Recognition of RibT by a minibinder

A leucine sits in a loop of the riboflavin biosynthesis protein RibT from Fructilactobacillus, between a strand and a helix, offering a nonpolar side chain among mostly polar neighbours. This was part of the site covered by a 94-residue helical minibinder. The structures and binding effects described here all came from computation rather than measurement.

The target, possibly one domain of the protein: MLYKYRPEHEKVILGILTLTRRTEQVHYLPEELAWYADSKKRALYLWKDQFDNWAGVIGVEVTHHCLLVRKIILTPDAETYFNVFRILDNIRELYPNQPVIGTLQNQEVITRWERTTNE

The starting binder: SEPPTPIEILKFLKTLNERELERFAISLALDSERDFPDPDEAADAIEKNGPPALAFLKSARDAAANAPDDEEAAERLFFAIRDVLLKEFFGIDP

Structure prediction before any mutation:
Amino acid sequence: MLYKYRPEHEKVILGILTLTRRTEQVHYLPEELAWYADSKKRALYLWKDQFDNWAGVIGVEVTHHCLLVRKIILTPDAETYFNVFRILDNIRELYPNQPVIGTLQNQEVITRWERTTNE
Amino acid sequence: SEPPTPIEILKFLKTLNERELERFAISLALDSERDFPDPDEAADAIEKNGPPALAFLKSARDAAANAPDDEEAAERLFFAIRDVLLKEFFGIDP
């Protein structure tokens, strides 16, 4: 389940980044949070797994042509295709009329997701 | 959570249909530099170059399907594909 980021969630993001060993991203987190907040086109979400645990960080940007998925970070225990597909389903519900496109890091899983949901 | 390797990217590329190839090109452009102007410019560049861009992407897909198992050769092939896309279709100097 996706929850739009708020300032009180900063410690949650730090926890997720630490568990994923993303120390360089922890270093730049204040700049990244400010960048997402600087535009109404950009949104940062937190994701809870089915056990109500904070397990993911998702960053998106609304563009004229697409909904761009810039970031999908899951904790090691939650990093599965099933969970990513559930996250992408929730993203499509929030942005129903735009094609979903990812960065190069994310595009393979997005393509796999589209193939399974467009049958 | 690590970046995909050239071998992994080529394995992905060889499976793509025409719509997926266009999305791959947009994803690659957006991944190339931190300050790429915006996703709309990348999409507009692909649309503007239409048939030539798609023809190149199909040729790249064929090359990926014949890619060697050698990591160094796969890396050279991937960067050759990337550099042509960025330079010829997006106007980005890699």

The binder's second helix lay across that leucine, target Leu104, and the adjoining strand. Its first helix met the target helix running from Gln107 to Arg115, and its third reached the target loop from Thr63 to His65. Each design was made by editing the current lead, initially the starting binder.

Versus the current lead, Ser27Ala was predicted to bind far worse. Binder Ser27, in the second helix, had packed against target Thr103 and Gln107 and formed hydrogen bonds to Gln107 and the backbone of Gly102. Alanine lacks the hydroxyl, and the complex could no longer be modelled with confidence, suggesting that this small polar group helped position the helix.

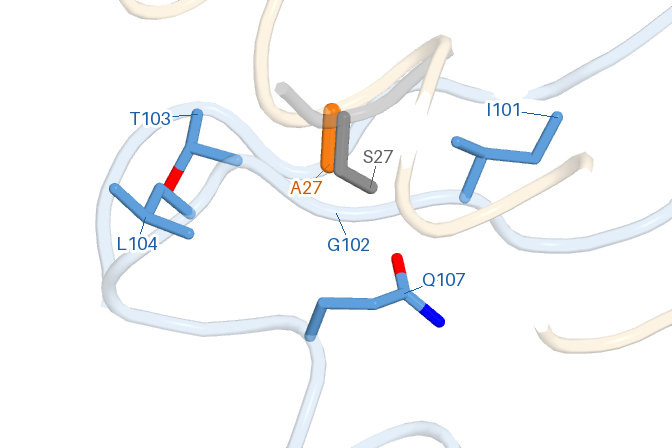
Ser27Ala near target Gly102, Thr103 and Gln107, with the old side chain gray, the new one orange and target residues blue. Here and below, any dashes link polar atoms that lie close in one sampled model; the text goes by what most predictions agree on, which may be fewer bonds.

When it came to Phe12Leu + Ser27Arg + Leu30Ile, predicted binding fell sharply. Binder Phe12, in the first helix, had rested on target Gln107, Glu108 and Thr111, and binder Leu30, in the second, on target Leu68. No reliable arrangement emerged. Arginine may have been too bulky for the serine's place, but the edits could not be judged separately.

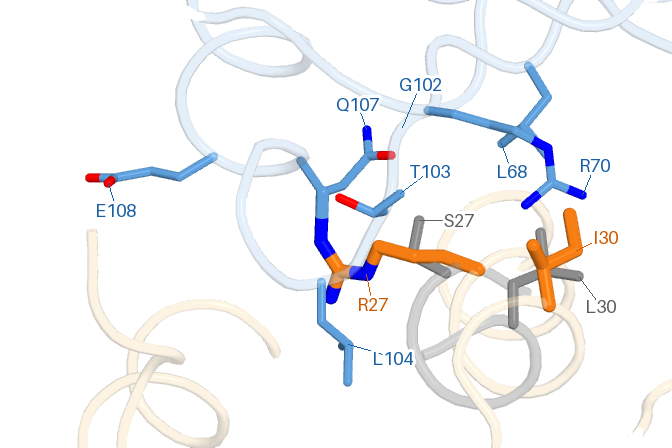
Ser27Arg and Leu30Ile near target Leu68, Gly102, Thr103 and Gln107.

With Phe12Gln, the binder was expected to hold the target much more loosely. The ring had covered target Gln107, Glu108 and Thr111, and with glutamine the binder found no dependable placement. Polar side chains still have carbon surfaces, which a broad ring probably covered better than a flexible amide could.

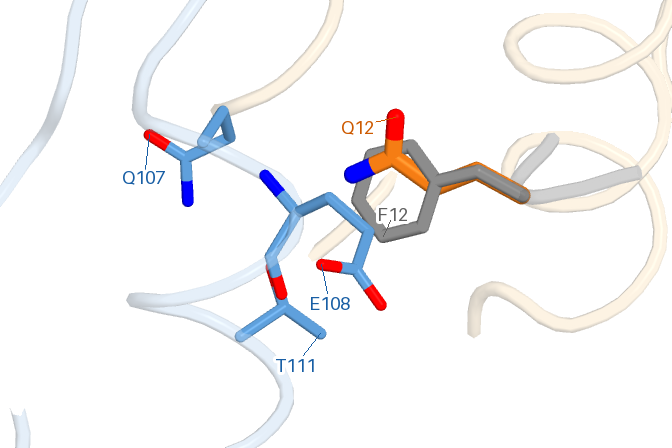
Phe12Gln beside target Gln107, Glu108 and Thr111.

Against the current lead, Ser1Ala + Pro39Glu + Asp40Asn had much weaker predicted binding. The backbone of binder Ser1 had hydrogen-bonded to target Arg22, Glu79 and Gln105. In the third helix, Pro39 had packed on target Thr63 and Leu68, while Asp40 hydrogen-bonded to Thr63 and the backbone of His64 and His65. The new complex was too uncertain to read. A carboxylate suits backbone NH groups, so losing it was one plausible cause.

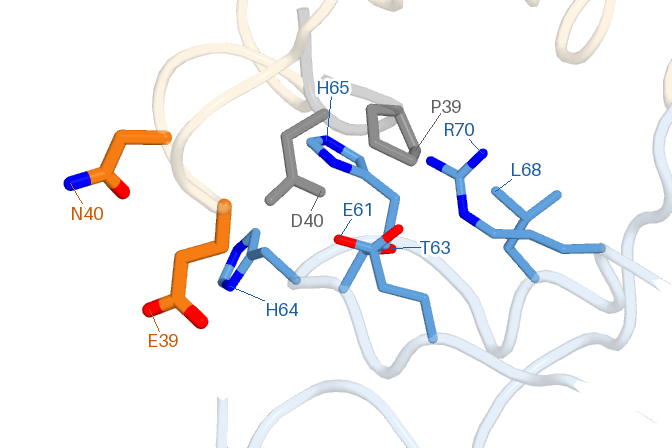
Pro39Glu and Asp40Asn laid onto the earlier design's pose, near target Thr63, His64, His65 and Leu68.

For Ser1Asp + Ile9Phe + Phe12Leu, computed binding dropped steeply. These edits put an acid at the binder's tip, enlarged a first-helix residue that had only grazed target Leu104, and again removed the ring at position 12. No trustworthy complex resulted, and no single edit could be blamed.

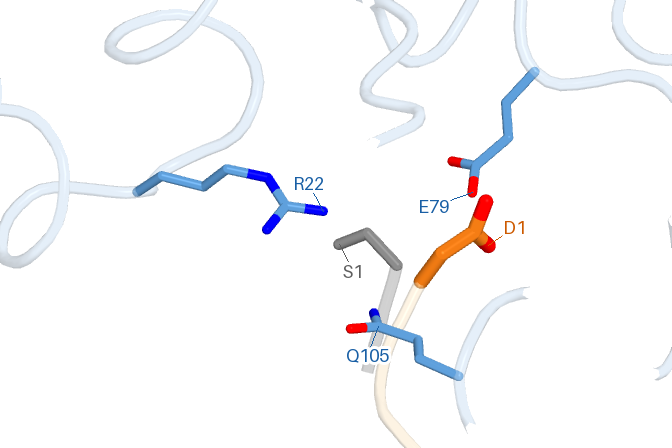
Ser1Asp laid onto the earlier design's pose, near target Arg22, Glu79 and Gln105.

Arg23His gave a binder predicted to grip the target more tightly. Binder Arg23, in the second helix, had packed on target Ile101 and formed a salt bridge with Glu114. Histidine kept the packing, while binder Arg19, a turn away, took over the bridge. The shorter side chain may have made room for a better-placed partner. Although binder Asp40 lost its packing on target His65, this design became the current lead.

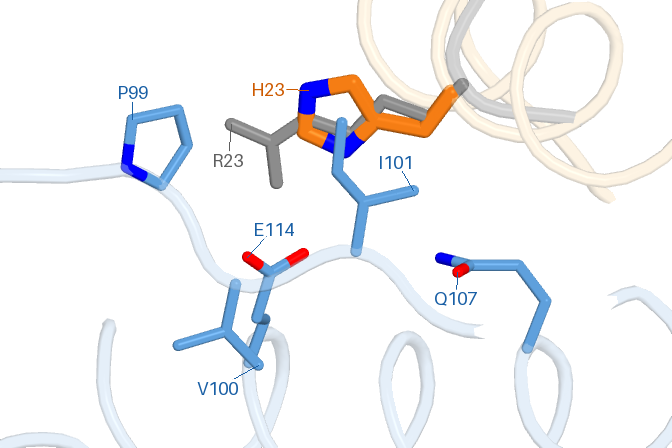
Arg23His near target Ile101 and Glu114.

Compared with the new lead, Arg19Lys was predicted to bind far worse. The salt bridge to target Glu114 disappeared, and lysine made no lasting contact. Positive charge alone was apparently insufficient without the reach and hydrogen-bonding geometry of arginine's guanidinium group.

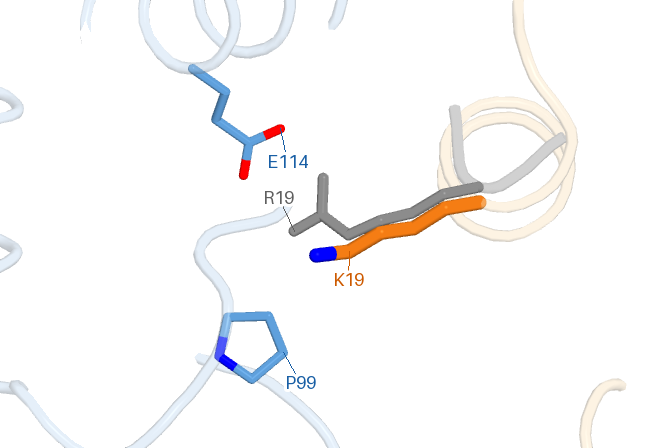
Arg19Lys near target Pro99 and Glu114.

With Pro3Met + Leu28Val + Asp31Ser, predicted binding improved. In the binder's opening loop, Pro3 had just brushed target Gln105, whereas methionine packed on both Leu104 and Gln105. In the second helix, Val28 packed on target Leu104, which Leu28 had scarcely reached. Ser31 kept the aspartate's packing and hydrogen bond to the Leu104 backbone, but not its contact with Thr103, and binder Ser1 lost its bond to target Gln105. Closer enclosure of the leucine probably explained the gain, though no edit was isolated. All three were carried forward in the current lead.

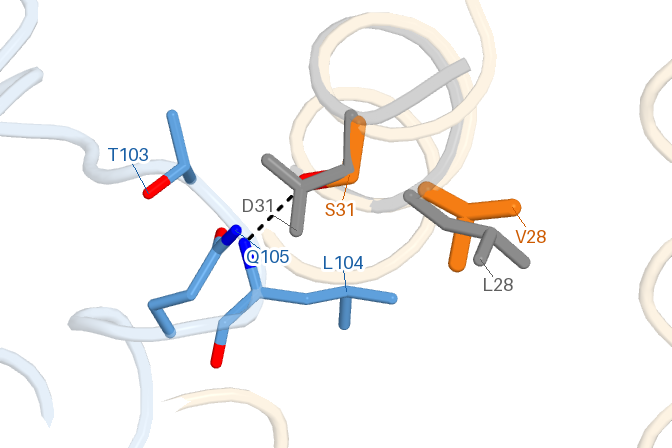
Leu28Val and Asp31Ser near target Thr103, Leu104 and Gln105.

As for Leu16Ala, the binder was expected to attach far more loosely. Binder Leu16, in the loop between the first two helices, had only skimmed target Thr111 and Arg115, yet with alanine the complex became uncertain. Such light contacts did not explain the loss; the leucine may have supported the binder's own fold.

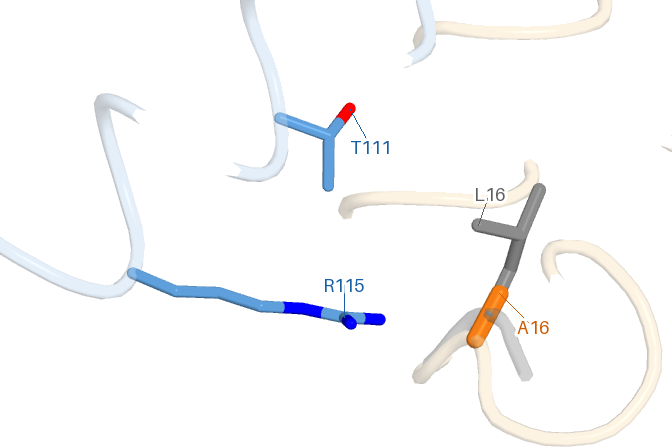
Leu16Ala near target Thr111 and Arg115.

Relative to the current lead, Lys87Arg was predicted to bind about equally well. Neither side chain, in the binder's fifth helix, made a persistent contact with the target, and the charge was conserved. The edit was not kept.

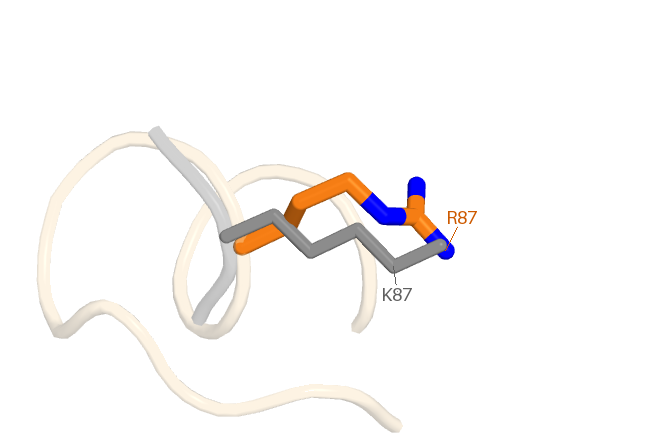
Lys87Arg, with no target residue close enough to be drawn.

When Phe12Gln was made in this lead, computed binding fell a long way. This time the contacts could be read: glutamine still packed on target Glu108 but left Gln107 and Thr111. That supported the inference that the ring's breadth mattered.

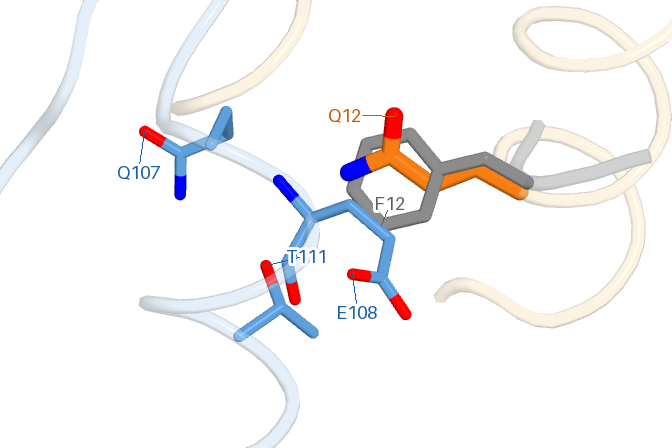
Phe12Gln near target Gln107, Glu108 and Thr111.

Asn17Pro left the binder with a much looser predicted hold. Binder Asn17, in the loop before the second helix, had made no regular target contact. Proline grazed target Arg115, while binder Glu20 lost its packing on target Thr111. Proline restricts the backbone and lacks an NH, so it may have disturbed the start of that helix.

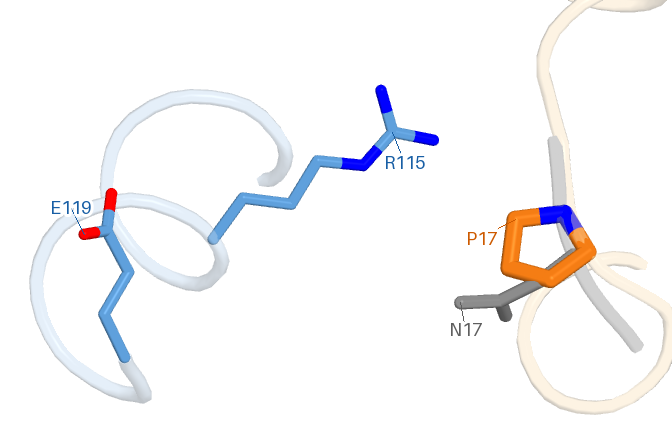
Asn17Pro near target Arg115 and Glu119.

Versus the current lead, Glu2Val was expected to bind about as well. Both residues, in the binder's opening loop, lay only lightly against target Gln105, so the charge seemed dispensable. The lead was unchanged.

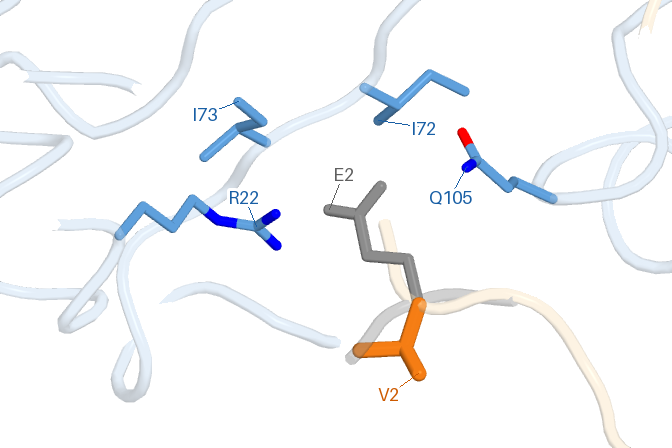
Glu2Val near target Arg22 and Gln105.

In the case of Leu16Met, predicted binding stayed roughly where it was. Methionine brushed target Arg115 but no longer Thr111, and binder Phe12 gained packing on target Arg112 and Arg115, without net benefit. Set beside the alanine result, this suggested that position 16 needed nonpolar bulk more than a particular shape. Leucine was retained.

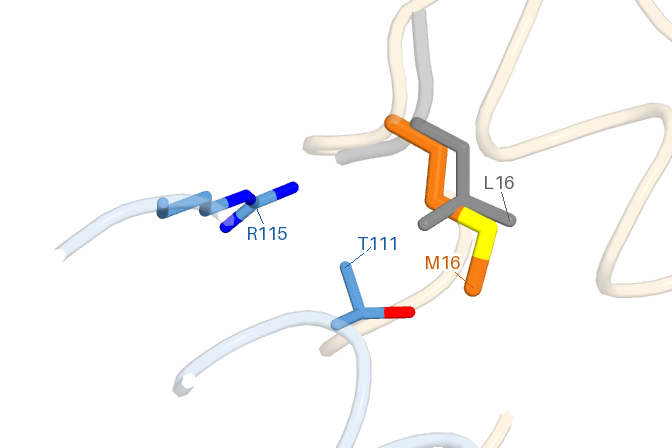
Leu16Met near target Thr111 and Arg115.

With Glu2Arg, the binder was predicted to hold on much as the current lead did. Arginine, like glutamate, hardly reached target Gln105. Binder Ser1 regained its backbone bond to that residue while binder Met3 lost its packing there. Even charge reversal seemed to matter little, and the edit was set aside.

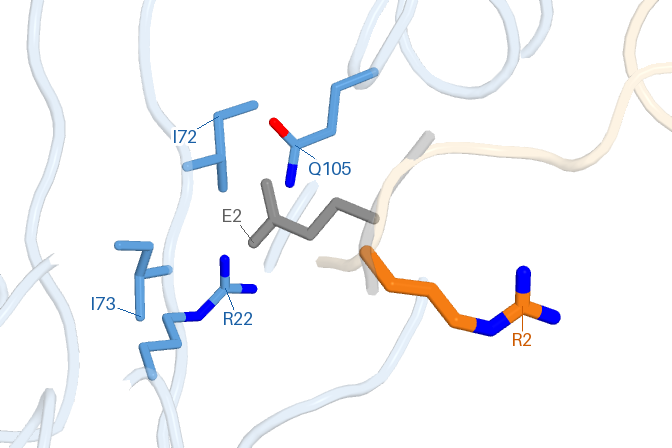
Glu2Arg near target Arg22 and Gln105.

Against the current lead, Lys14Ile + Leu16Ala + Arg19Lys was computed to bind far worse. Binder Lys14, in the first helix, had no stable target contact, but the other edits removed the loop leucine and the arginine paired with target Glu114. No credible complex was obtained. Each of those two had been damaging alone, so the effect of isoleucine remained unknown.

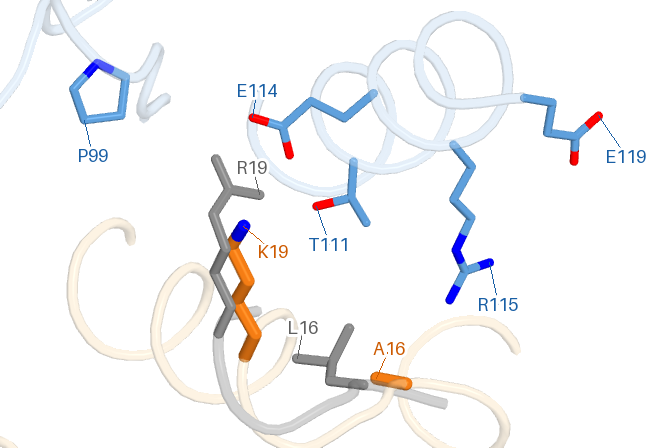
Leu16Ala and Arg19Lys near target Thr111, Glu114 and Arg115.

For Arg19Asp, predicted binding declined. The salt bridge with target Glu114 was lost, and aspartate found no other partner. The loss was smaller than with lysine, which neither charge nor the contacts explained, but both results pointed to a preference for arginine itself.

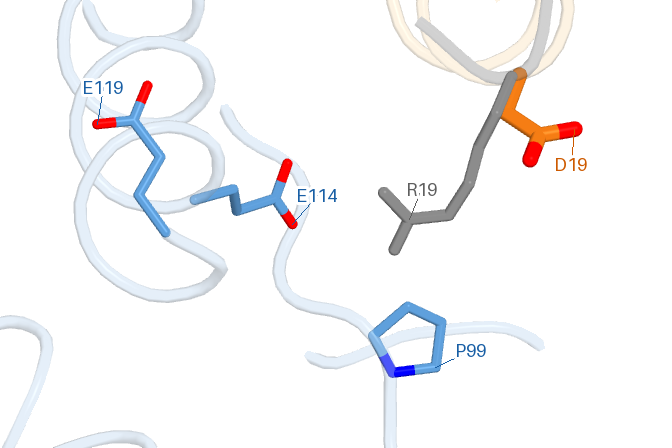
Arg19Asp near target Pro99 and Glu114.

Phe12Gln + Ser27Ala + Glu88Arg produced a binder expected to hold more loosely. Glutamine again packed only on target Glu108. Alanine preserved the serine's packing on target Thr103, Leu104 and Gln107 but lost the hydrogen bonds to Gly102 and Gln107. Position 88, in the fifth helix, stayed clear of the target, and binder Ser1 recovered its bond to target Gln105. The contacts did not clearly explain why this combination suffered less than Phe12Gln alone.

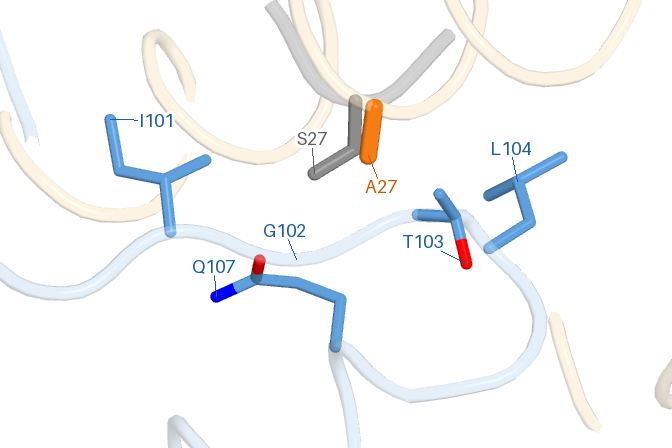
Ser27Ala near target Gly102, Thr103, Leu104 and Gln107.

Compared with the current lead, Met3Tyr + Pro4Ser + Asp40Leu was predicted to bind far worse. Binder Tyr3 kept the packing on target Gln105 but not Leu104. Ser4 made a backbone hydrogen bond to target Gln105 and bonded to Glu108, where proline had made only glancing contacts. Leu40 lost all the aspartate's contacts with the target's Thr63 to His65 loop.

The binder also shifted. Its Ser27 gained bonds to the backbone of target Thr103 and Leu104 but lost the one to Gln107, its Pro39 left target Leu68, its Asp44 lost a hydrogen bond to target His65, and its Glu2 approached the like-charged target Glu79. Release of the third helix was a plausible cause, though the edits were not separated.

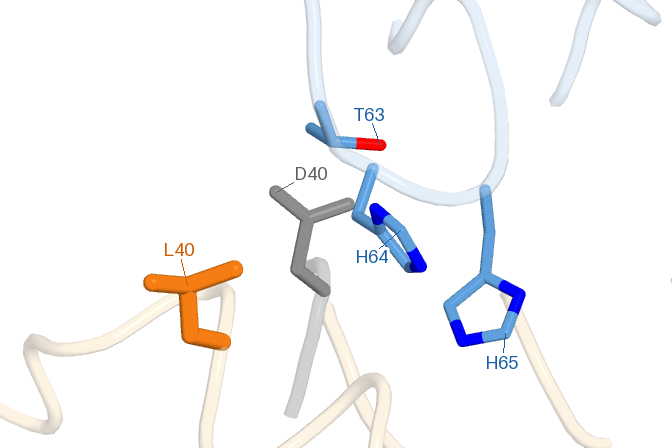
Asp40Leu near target Thr63, His64 and His65.

The best design overall carried Pro3Met + Arg23His + Leu28Val + Asp31Ser. It was predicted to bind better than the starting binder, with a confidently modelled interface.

Its sequence: SEMPTPIEILKFLKTLNERELEHFAISVALSSERDFPDPDEAADAIEKNGPPALAFLKSARDAAANAPDDEEAAERLFFAIRDVLLKEFFGIDP

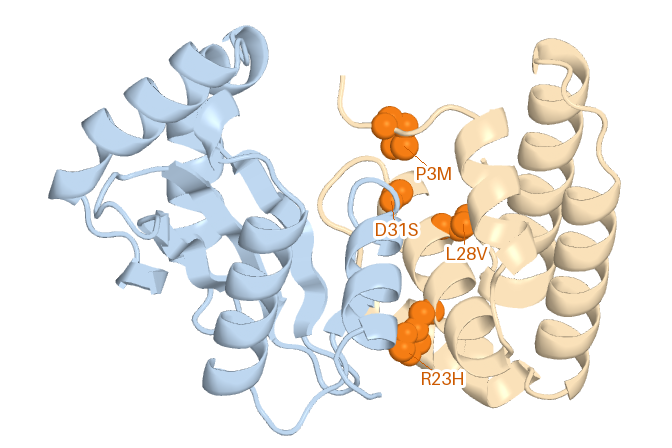
The whole final complex, with the target pale blue, the binder pale orange and side chains that differ from the start as orange spheres.

The predictions favored a binder that enclosed target Leu104 with nonpolar side chains, here Met3, Phe24 and Val28, with Ser31 bonding to its backbone, although their individual contributions were unresolved. Along the target's strands, they favored a small hydroxyl at binder position 27 for Gly102 and nearby Gln107, and histidine over arginine at 23 against Ile101. Binder Ile26 and Leu30 added packing on target Ile101 and Leu68.

Against the target helix, they favored a broad aromatic ring at binder position 12 and arginine at 19 for Glu114, with binder Glu20 paired to target Arg115 and leucine or methionine at 16. At the target's histidine loop, the best design kept Pro39, Asp40 and Asp44; both designs that replaced Asp40 did badly, though always alongside other edits. Binder positions 2 and 87 tolerated the changes tried. The predictions argued against removing the ring at 12 or the hydroxyl at 27, shrinking 16 to alanine, placing proline at 17, and treating lysine as a stand-in for arginine at 19.